The target was the acyl-CoA thioester hydrolase YbgC from Planctomycetota: MLSEHSTELRVRYDECDPMGLVHHSNYLRYMEIARTELFRASGGNYRDLEASGLFVVVVRIECNYRQPAKYDDLLTIHVQIDRVTEAKIEQSYRVERDGLSLLTAKITLAVINSAGRPQRIPDSLR

The starting antibody Fv had a heavy chain (HC) and a light chain (LC), each numbered sequentially: VH: QVQLQQWGAGLLKPSETLSLTCAVYGGSFIKYHYSWIRQPPGKGLEWIGEIYYKGTTNYNPSLKSRVTMSVDTSKNQFSLKVSSVTAADTAVYFCARLKEFMKTIAVWGKGTTVTVSS VL: QSVLTQPPSASGTPGQRVSISCSGSSSNIGLEYVWWYQQLPGTAPKLLIFGDHKRPSGVPDRFSGSKSGTSASLAISGLRSEDEADYYCAAREENTEPVVFGTGTKVTVL

Modelled complex:
């Protein structure tokens, strides 16, 4: 499992308010894209994981909003795995535009089965 | 393995402009931040500022009025200028490349001694 | 401008544990990651700890970092003569993210 990854994406018009600023909730989607790409770059596939009966869920999100992103900005989203315990994955995120930090965040993930019961973090996510 | 080589004039008179250049070898130049740090003789480290490979800068507020950084992507180089130097600018100057996650100053040049005469 | 405060010196004998404190504020250590540098005499600083407690490849596990509130600590276990150096903590300030270094600690091996 790679310990870090960077993903670029372009802010779309429908992600913004009438002033052209990204609604704060859309940063969660950008970060989800970034951690999905981290897993893909590590040789993993969430569809296959889910077919095996395991589902990654968010337990906690902490965000520090520094400056807004705007329509048509090219964002770089950095994700790093800080720690993997028996039950949790702790990750840190930074969203940048042209090297300027717009947001930092910490996200805690867990794995559940189809019945919603907590599972050990599988080796494929370690 | 990424390496940084730095050069520039080591002896200046008061009111001159300090100019240093740093080149990146053995690794990528693009998509990184770069920094300059100085250390006066027998004293601690002082961050001067940083520059992204596309040119975005962030300067130490106490030095901002006198500091200019630039990049030359075609040469894999970045540069520092400090105007109107005085004896207080006498220091060893280090260039560095950041580790992009957390923006940690990670790879350091060997340093260039700059002396401003009285 | 903010400053991270460290004791000016620390000492120990070979094999002992030495700890170095780094005191900051809610606008730097309280919100941002702490990193540490080792500077051997006449050399450039070397990254020793980042992300509060992570070691770069090649840094021995006898170096450890921790953080509590607005303070951080570097511990050197199994002290060796080659650990005699200056040690600096660092963190970014919130908002415009300038880097602030600690005042530095000279470690002497007796």
């Amino acid at each position: 499992m790679l310990s870090e990854h960077s993903t670029e994406l372009r802010v779309r018009y429908d992600e913004c308010d009438p002033m052209g600023l990204v609604h704060h909730s859309n940063y969660l989607r950008y970060m989800e894209i970034a951690r999905t790409e981290l897993f893909r770059a590590s040789g993993g596939n969430y569809r296959d994981l889910e077919a095996s009966g395991l589902f990654v869920v968010v337990v906690r999100i902490e965000c520090n909003y520094r400056q807004p992103a705007k329509y048509d900005d090219l964002l770089t989203i950095h994700v790093q795995i800080d720690r993997v315990t028996e039950a949790k994955i702790e990750q840190s995120y930074r969203v940048e535009r042209d090297g300027l930090s717009l947001l930092t965040a910490k996200i805690t993930l867990a794995v559940i089965n189809s019945a919603g019961r907590p599972q050990r973090i599988p080796d494929s996510l370690r | 393995q990424v390496q940084l080589q730095q050069w520039g004039a080591g002896l200046l008179k008061p009111s001159e402009t300090l100019s240093l250049t740093c080149a990146v070898y053995g690794g990528s130049f693009i998509k990184y931040h770069y920094s300059w740090i100085r250390q006066p003789p027998g004293k601690g480290l002082e961050w001067i500022g940083e520059i992204y490979y596309k040119g975005t800068t962030n300067y130490n507020p106490s030095l901002k009025s006198r500091v200019t950084m630039s990049v030359d992507t075609s040469k894999n180089q970045f540069s520092l200028k400090v105007s109107s130097v005085t004896a207080a600018d006498t220091a060893v100057y280090f260039c560095a490349r950041l580790k992009e996650f957390m923006k940690t100053i990670a790879v350091w040049g060997k340093g260039t001694t700059v002396t401003v005469s009285s | 401008q903010s400053v991270l405060t460290q004791p000016p010196s620390a000492s120990g004998t070979p094999g002992q544990r030495v700890s170095i404190s780094c005191s900051g504020s809610s606008s730097n250590i309280g919100l941002e990651y702490v990193w540490w540098y080792q500077q051997l005499p006449g050399t450039a600083p070397k990254l020793l700890i980042f992300g509060d407690h992570k070691r770069p490849s090649g840094v021995p596990d006898r170096f450890s970092g921790s953080k509590s509130g607005t303070s951080a600590s570097l511990a050197i276990s199994g002290l060796r003569s080659e650990d005699e150096a200056d040690y600096y903590c660092a963190a970014r300030e919130e908002n415009t993210e300038p880097v602030v270094f600690g005042t530095g600690t000279k470690v002497t091996v007796l």

All structures and effects on binding described here were computational predictions, not measurements.

## Variant 1

The first variant paired HC K31Q with HC F101V. HC Lys31 only grazed the target's Glu8, while HC Phe101, in CDR-H3, lay against the target's strands at His78, Val79, Gln80, Ser92 and Tyr93. (Residues without a chain label belong to the target.)

The pair was predicted to bind better and became the baseline. Valine kept the same partners, and HC Glu100 gained contact with His78, although an HC Lys54 salt bridge and an LC Tyr33 hydrogen bond disappeared. The smaller side chain may have let the loop settle, but neither edit was tested alone.

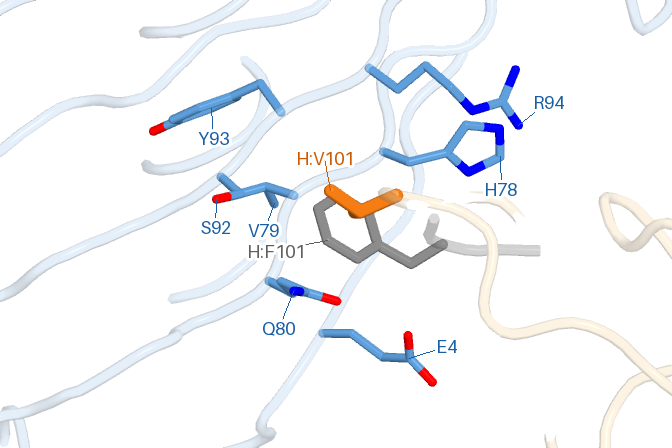
HC F101V beside His78, Val79, Gln80, Ser92 and Tyr93, with the old side chain gray, the new one orange and target residues blue. Throughout, dashed lines are the polar contacts of just the one model drawn; the text goes by what most predictions agree on, which may be fewer bonds.

## Variant 2

HC K103I replaced a lysine that rested against Arg94. This edit was predicted to diminish binding sharply, and no reliable pose emerged. A branched, nonpolar side chain may have been a poor substitute for a long, flexible one beside this polar surface.

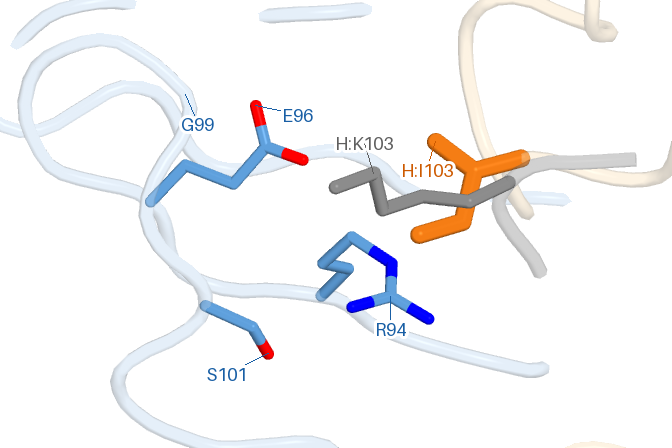
HC K103I near Arg94, Glu96, Gly99 and Ser101.

## Variant 3

HC E100W came with HC K103D. Both original residues contacted Arg94, the glutamate through a salt bridge and a backbone hydrogen bond; it also touched His78 and lay near the like-charged Glu96.

The variant was predicted to bind far worse and could not be placed with confidence. Tryptophan's bulk or the loss of the lysine could have been responsible.

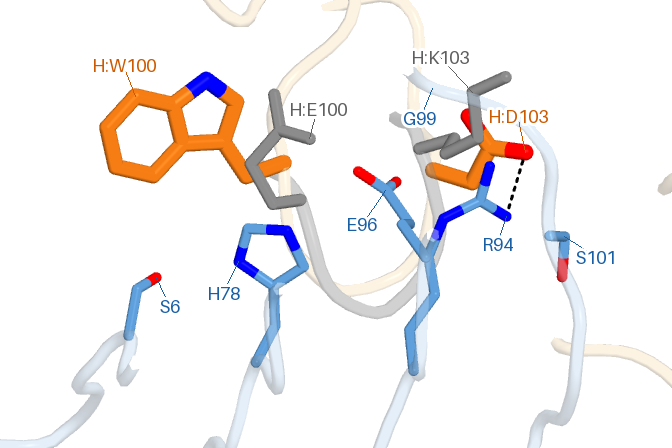
HC E100W and HC K103D near His78, Arg94 and Glu96.

## Variant 4

HC T56F replaced a threonine hydrogen-bonded to Asp98, and LC Y33E a tyrosine lying against Lys106. Together they were predicted to diminish binding greatly. The pose was uncertain, but phenylalanine lacks threonine's hydroxyl and glutamate lacks tyrosine's ring, so either contact may have suffered.

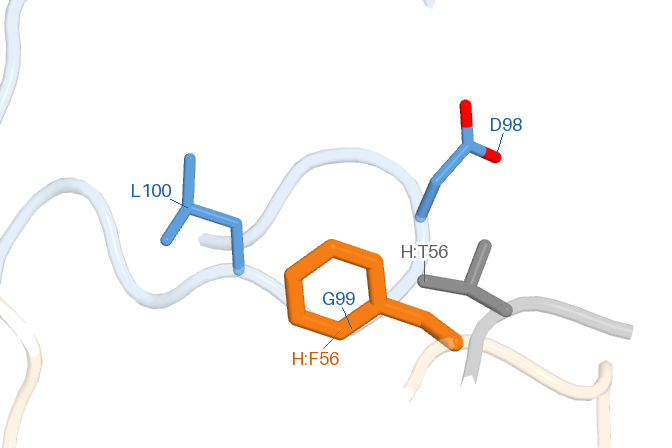
HC T56F near Asp98, Gly99 and Leu100.

## Variant 5

HC Q31K accompanied HC V101P. The glutamine had skimmed Ser6, Glu8, Thr76 and His78, while the valine covered the patch around Gln80.

The result was predicted to bind far worse. Proline made a backbone hydrogen bond to Arg94 but kept only His78 of valine's packing partners, and HC Glu100 lost its His78 contact and backbone bond to Arg94. Proline's rigidity probably distorted the loop.

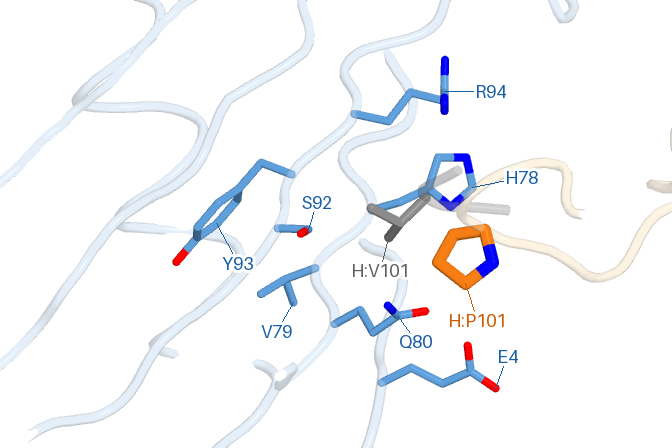
HC V101P near His78, Gln80 and Arg94.

## Variant 6

HC Y32F and LC Y33L changed two tyrosines, the first brushing Glu4 and the second leaning on Lys106. This variant was predicted to bind worse. Neither replacement held a lasting contact, suggesting that leucine could not match the aromatic ring's reach, though the HC edit may also have mattered.

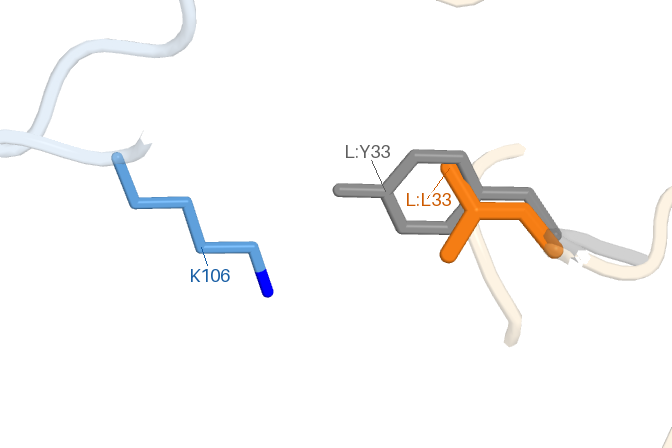
LC Y33L near Lys106.

## Variant 7

HC Y52M was combined with HC V101Y. HC Tyr52 had hydrogen-bonded to Glu96 and lain along Asp98 and Gly99; HC Val101 sat on the strands.

The combination was predicted to diminish binding severely, leaving no dependable pose. Losing the CDR-H2 ring or crowding the strands could explain this, although phenylalanine had fitted at HC position 101.

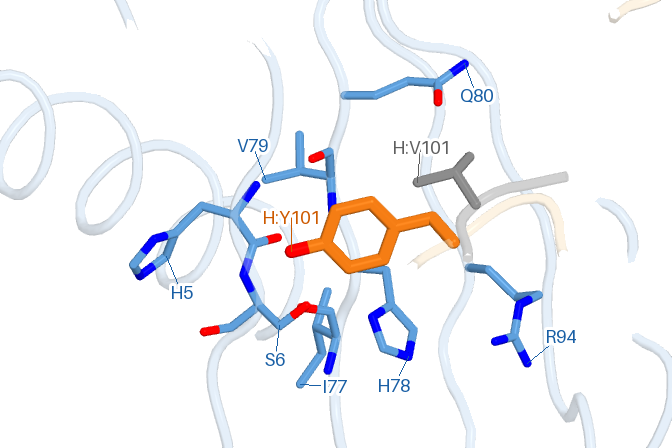
HC V101Y, overlaid on the baseline pose, near His78, Val79, Gln80 and Arg94.

## Variant 8

HC K99R, E100T, V101P and K103R rewrote much of CDR-H3. HC Lys99 had lightly touched Glu4 and Gln80, while the other three residues together engaged the strands around His78 and Arg94.

The rewritten loop was predicted to bind far worse, with no trustworthy placement. Proline was again a suspect, but the four effects could not be separated.

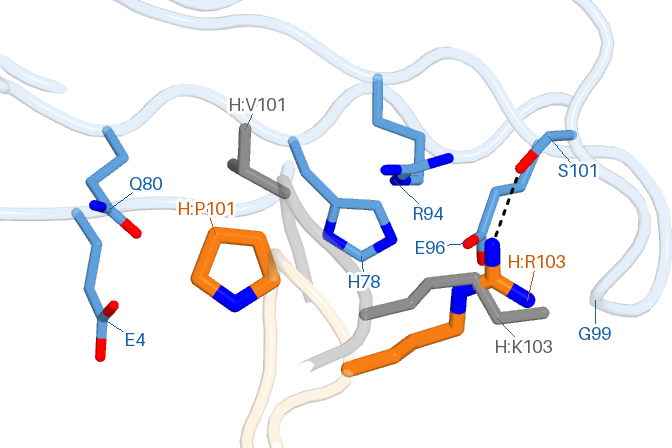
HC V101P and HC K103R near His78, Gln80, Arg94 and Glu96.

## Variant 9

HC Y32R replaced the CDR-H1 tyrosine that scarcely reached Glu4. The edit was predicted to boost binding and joined the baseline. Arginine formed a salt bridge with Glu4, so its length and positive charge probably turned a marginal contact into a useful one.

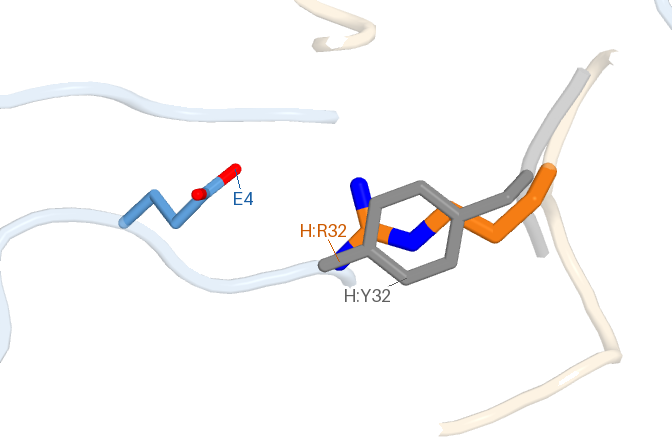
HC Y32R beside Glu4.

## Variant 10

HC R32Y removed the arginine paired with Glu4, and LC Y33F altered a tyrosine that now only grazed Lys106. The variant was predicted to bind far worse.

The Glu4 bridge vanished, phenylalanine found no stable partner, and HC Val101 lost a backbone bond to Arg94. New contacts from HC Tyr52 and HC Glu100 apparently did not compensate.

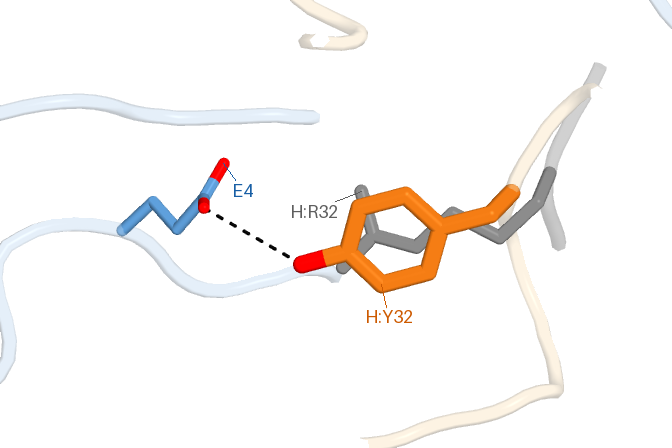
HC R32Y beside Glu4.

## Variant 11

LC G51T added a side chain at a CDR-L2 position with no persistent target contact. It was predicted to diminish binding. Threonine found no partner either, and although LC Tyr33 gained a hydrogen bond to Lys106, LC Lys54 stopped packing against Asp82. The added bulk may have nudged the loop.

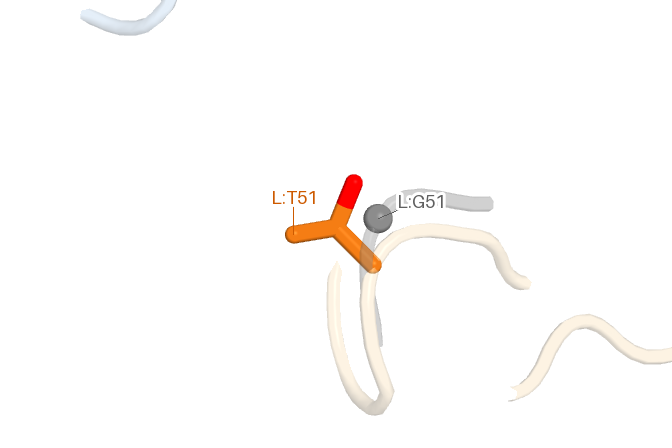
LC G51T, with no target residue close enough to show.

## Variant 12

HC K99R and LC Y33F changed residues in faint contact with Glu4 and Lys106, respectively. The pair was predicted to bind far worse. Arginine hydrogen-bonded to Gln80, while phenylalanine made no consistent contact. These small shifts did not explain so large a decline.

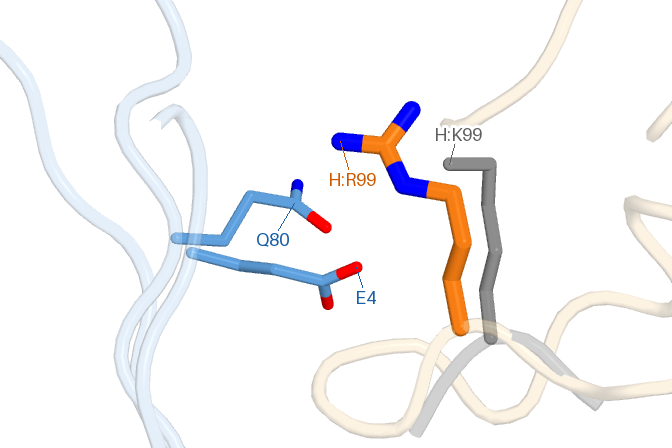
HC K99R near Glu4 and Gln80.

## Variant 13

This variant combined HC Q31K and K99R with LC Y33F and G51T. Beforehand, HC Gln31 rested on Thr76, HC Lys99 and LC Tyr33 grazed Glu4 and Lys106, and LC Gly51 had no regular partner.

The set was predicted to bind better, and all four edits entered the baseline. HC Arg99 took over the Glu4 salt bridge from HC Arg32, while HC Lys31 merely brushed Glu8. LC Phe33 settled against Asp82, Ser92 and Lys106, and LC Thr51 hydrogen-bonded to Gln80 and touched Asp82.

Each edit had previously appeared in a poorer variant, so they probably depended on one another. Perhaps threonine's claim on Gln80 steered arginine toward Glu4.

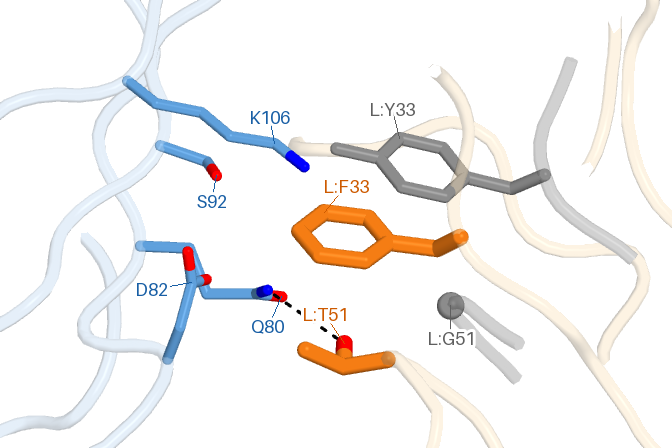
LC Y33F and LC G51T near Gln80, Asp82, Ser92 and Lys106.

## Variant 14

HC R32Y replaced an arginine that no longer held a target contact. The variant was predicted to bind about as well, and the baseline kept arginine. Tyrosine also stayed unengaged; with HC Arg99 serving Glu4, a second positive charge seemed dispensable.

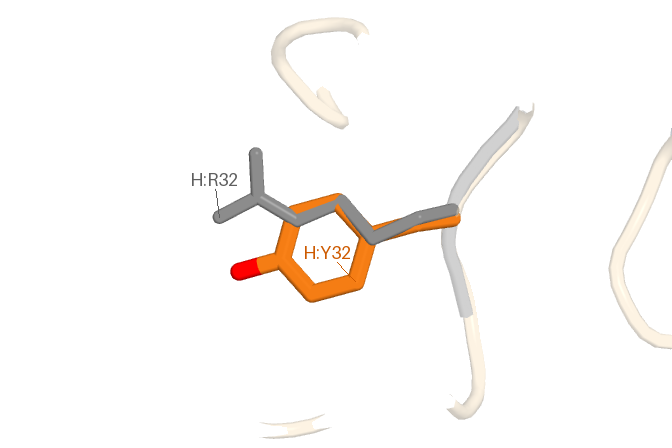
HC R32Y, with no target residue near enough to draw.

## Variant 15

HC H33Y, Y52L, M102Y and K103E spanned all three heavy-chain CDRs. HC His33 and HC Tyr52 had held the target loop around Gly99, HC Met102 lay on Gln80, Ser92 and Tyr93, and HC Lys103 met Arg94 despite their like charges.

These edits were predicted to diminish binding drastically, and the pose became unreliable. Any attraction between glutamate and Arg94 was presumably outweighed by disturbed packing.

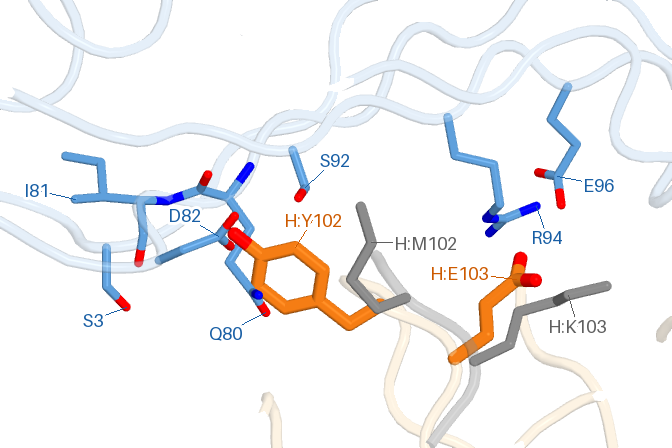
HC M102Y and HC K103E, overlaid on the baseline pose, near Gln80, Ser92 and Arg94.

## Variant 16

HC K103P joined LC F33Y, E94D and N95D. The lysine had touched Arg94 and the phenylalanine Asp82, Ser92 and Lys106. LC Glu94 grazed Arg66, which hydrogen-bonded to the backbone of LC Asn95.

The variant was predicted to bind worse. LC Tyr33 added hydrogen bonds to Asp82 and Ser92, and LC Asp94 a salt bridge to Arg66, but HC Glu100 and HC Val101 lost their backbone bonds to Arg94. Proline may have cost more in loop shape than the new bonds repaid.

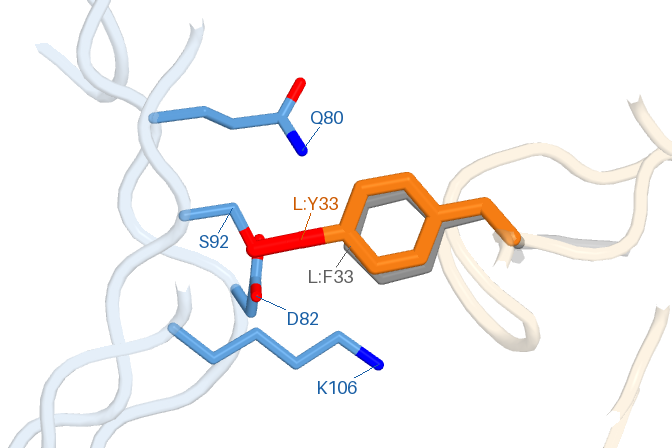
LC F33Y near Gln80, Asp82, Ser92 and Lys106.

## Variant 17

LC E32S removed a glutamate that formed a salt bridge with Arg66. Binding was predicted to stay about the same, and the baseline was retained. Serine made no lasting contact, but the bridge may have been redundant because LC Glu97 also paired with Arg66.

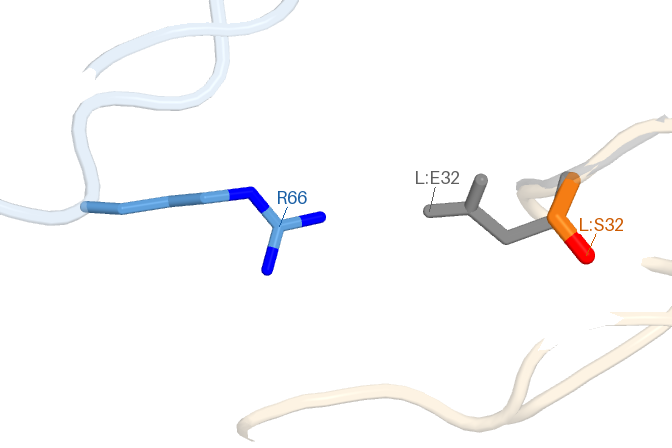
LC E32S near Arg66.

## The final design

Variant 13 was the best overall and was predicted to bind far better than the start. Its net edits were HC Y32R, K99R and F101V, plus LC Y33F and G51T.

Its sequence was: VH: QVQLQQWGAGLLKPSETLSLTCAVYGGSFIKRHYSWIRQPPGKGLEWIGEIYYKGTTNYNPSLKSRVTMSVDTSKNQFSLKVSSVTAADTAVYFCARLREVMKTIAVWGKGTTVTVSS VL: QSVLTQPPSASGTPGQRVSISCSGSSSNIGLEFVWWYQQLPGTAPKLLIFTDHKRPSGVPDRFSGSKSGTSASLAISGLRSEDEADYYCAAREENTEPVVFGTGTKVTVL

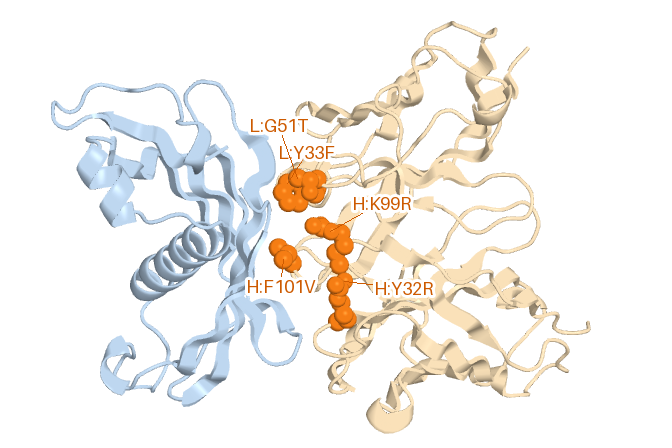
The final complex, with the target pale blue, the binder pale orange and side chains differing from the start as orange spheres.

The predictions favored a CDR-H3 lying across the target's strands, with compact valine at HC 101, methionine at HC 102, lysine at HC 103, and backbone bonds from HC 100 and 101 to Arg94. One arginine facing Glu4, at HC 32 or 99, appeared sufficient. Phenylalanine at LC 33 and threonine at LC 51 suited the surface around Asp82, but only in combination with the accompanying HC edits.

At the edges, the favored design kept rings at HC 33 and 52 against Gly99, HC Lys54 and HC Thr56 as polar partners for Asp98, and acidic LC Glu97 beside Arg66. The predictions argued against replacing HC Lys103 and, less directly because those edits came in groups, against proline or new bulky rings in CDR-H3 and nonaromatic residues at LC 33.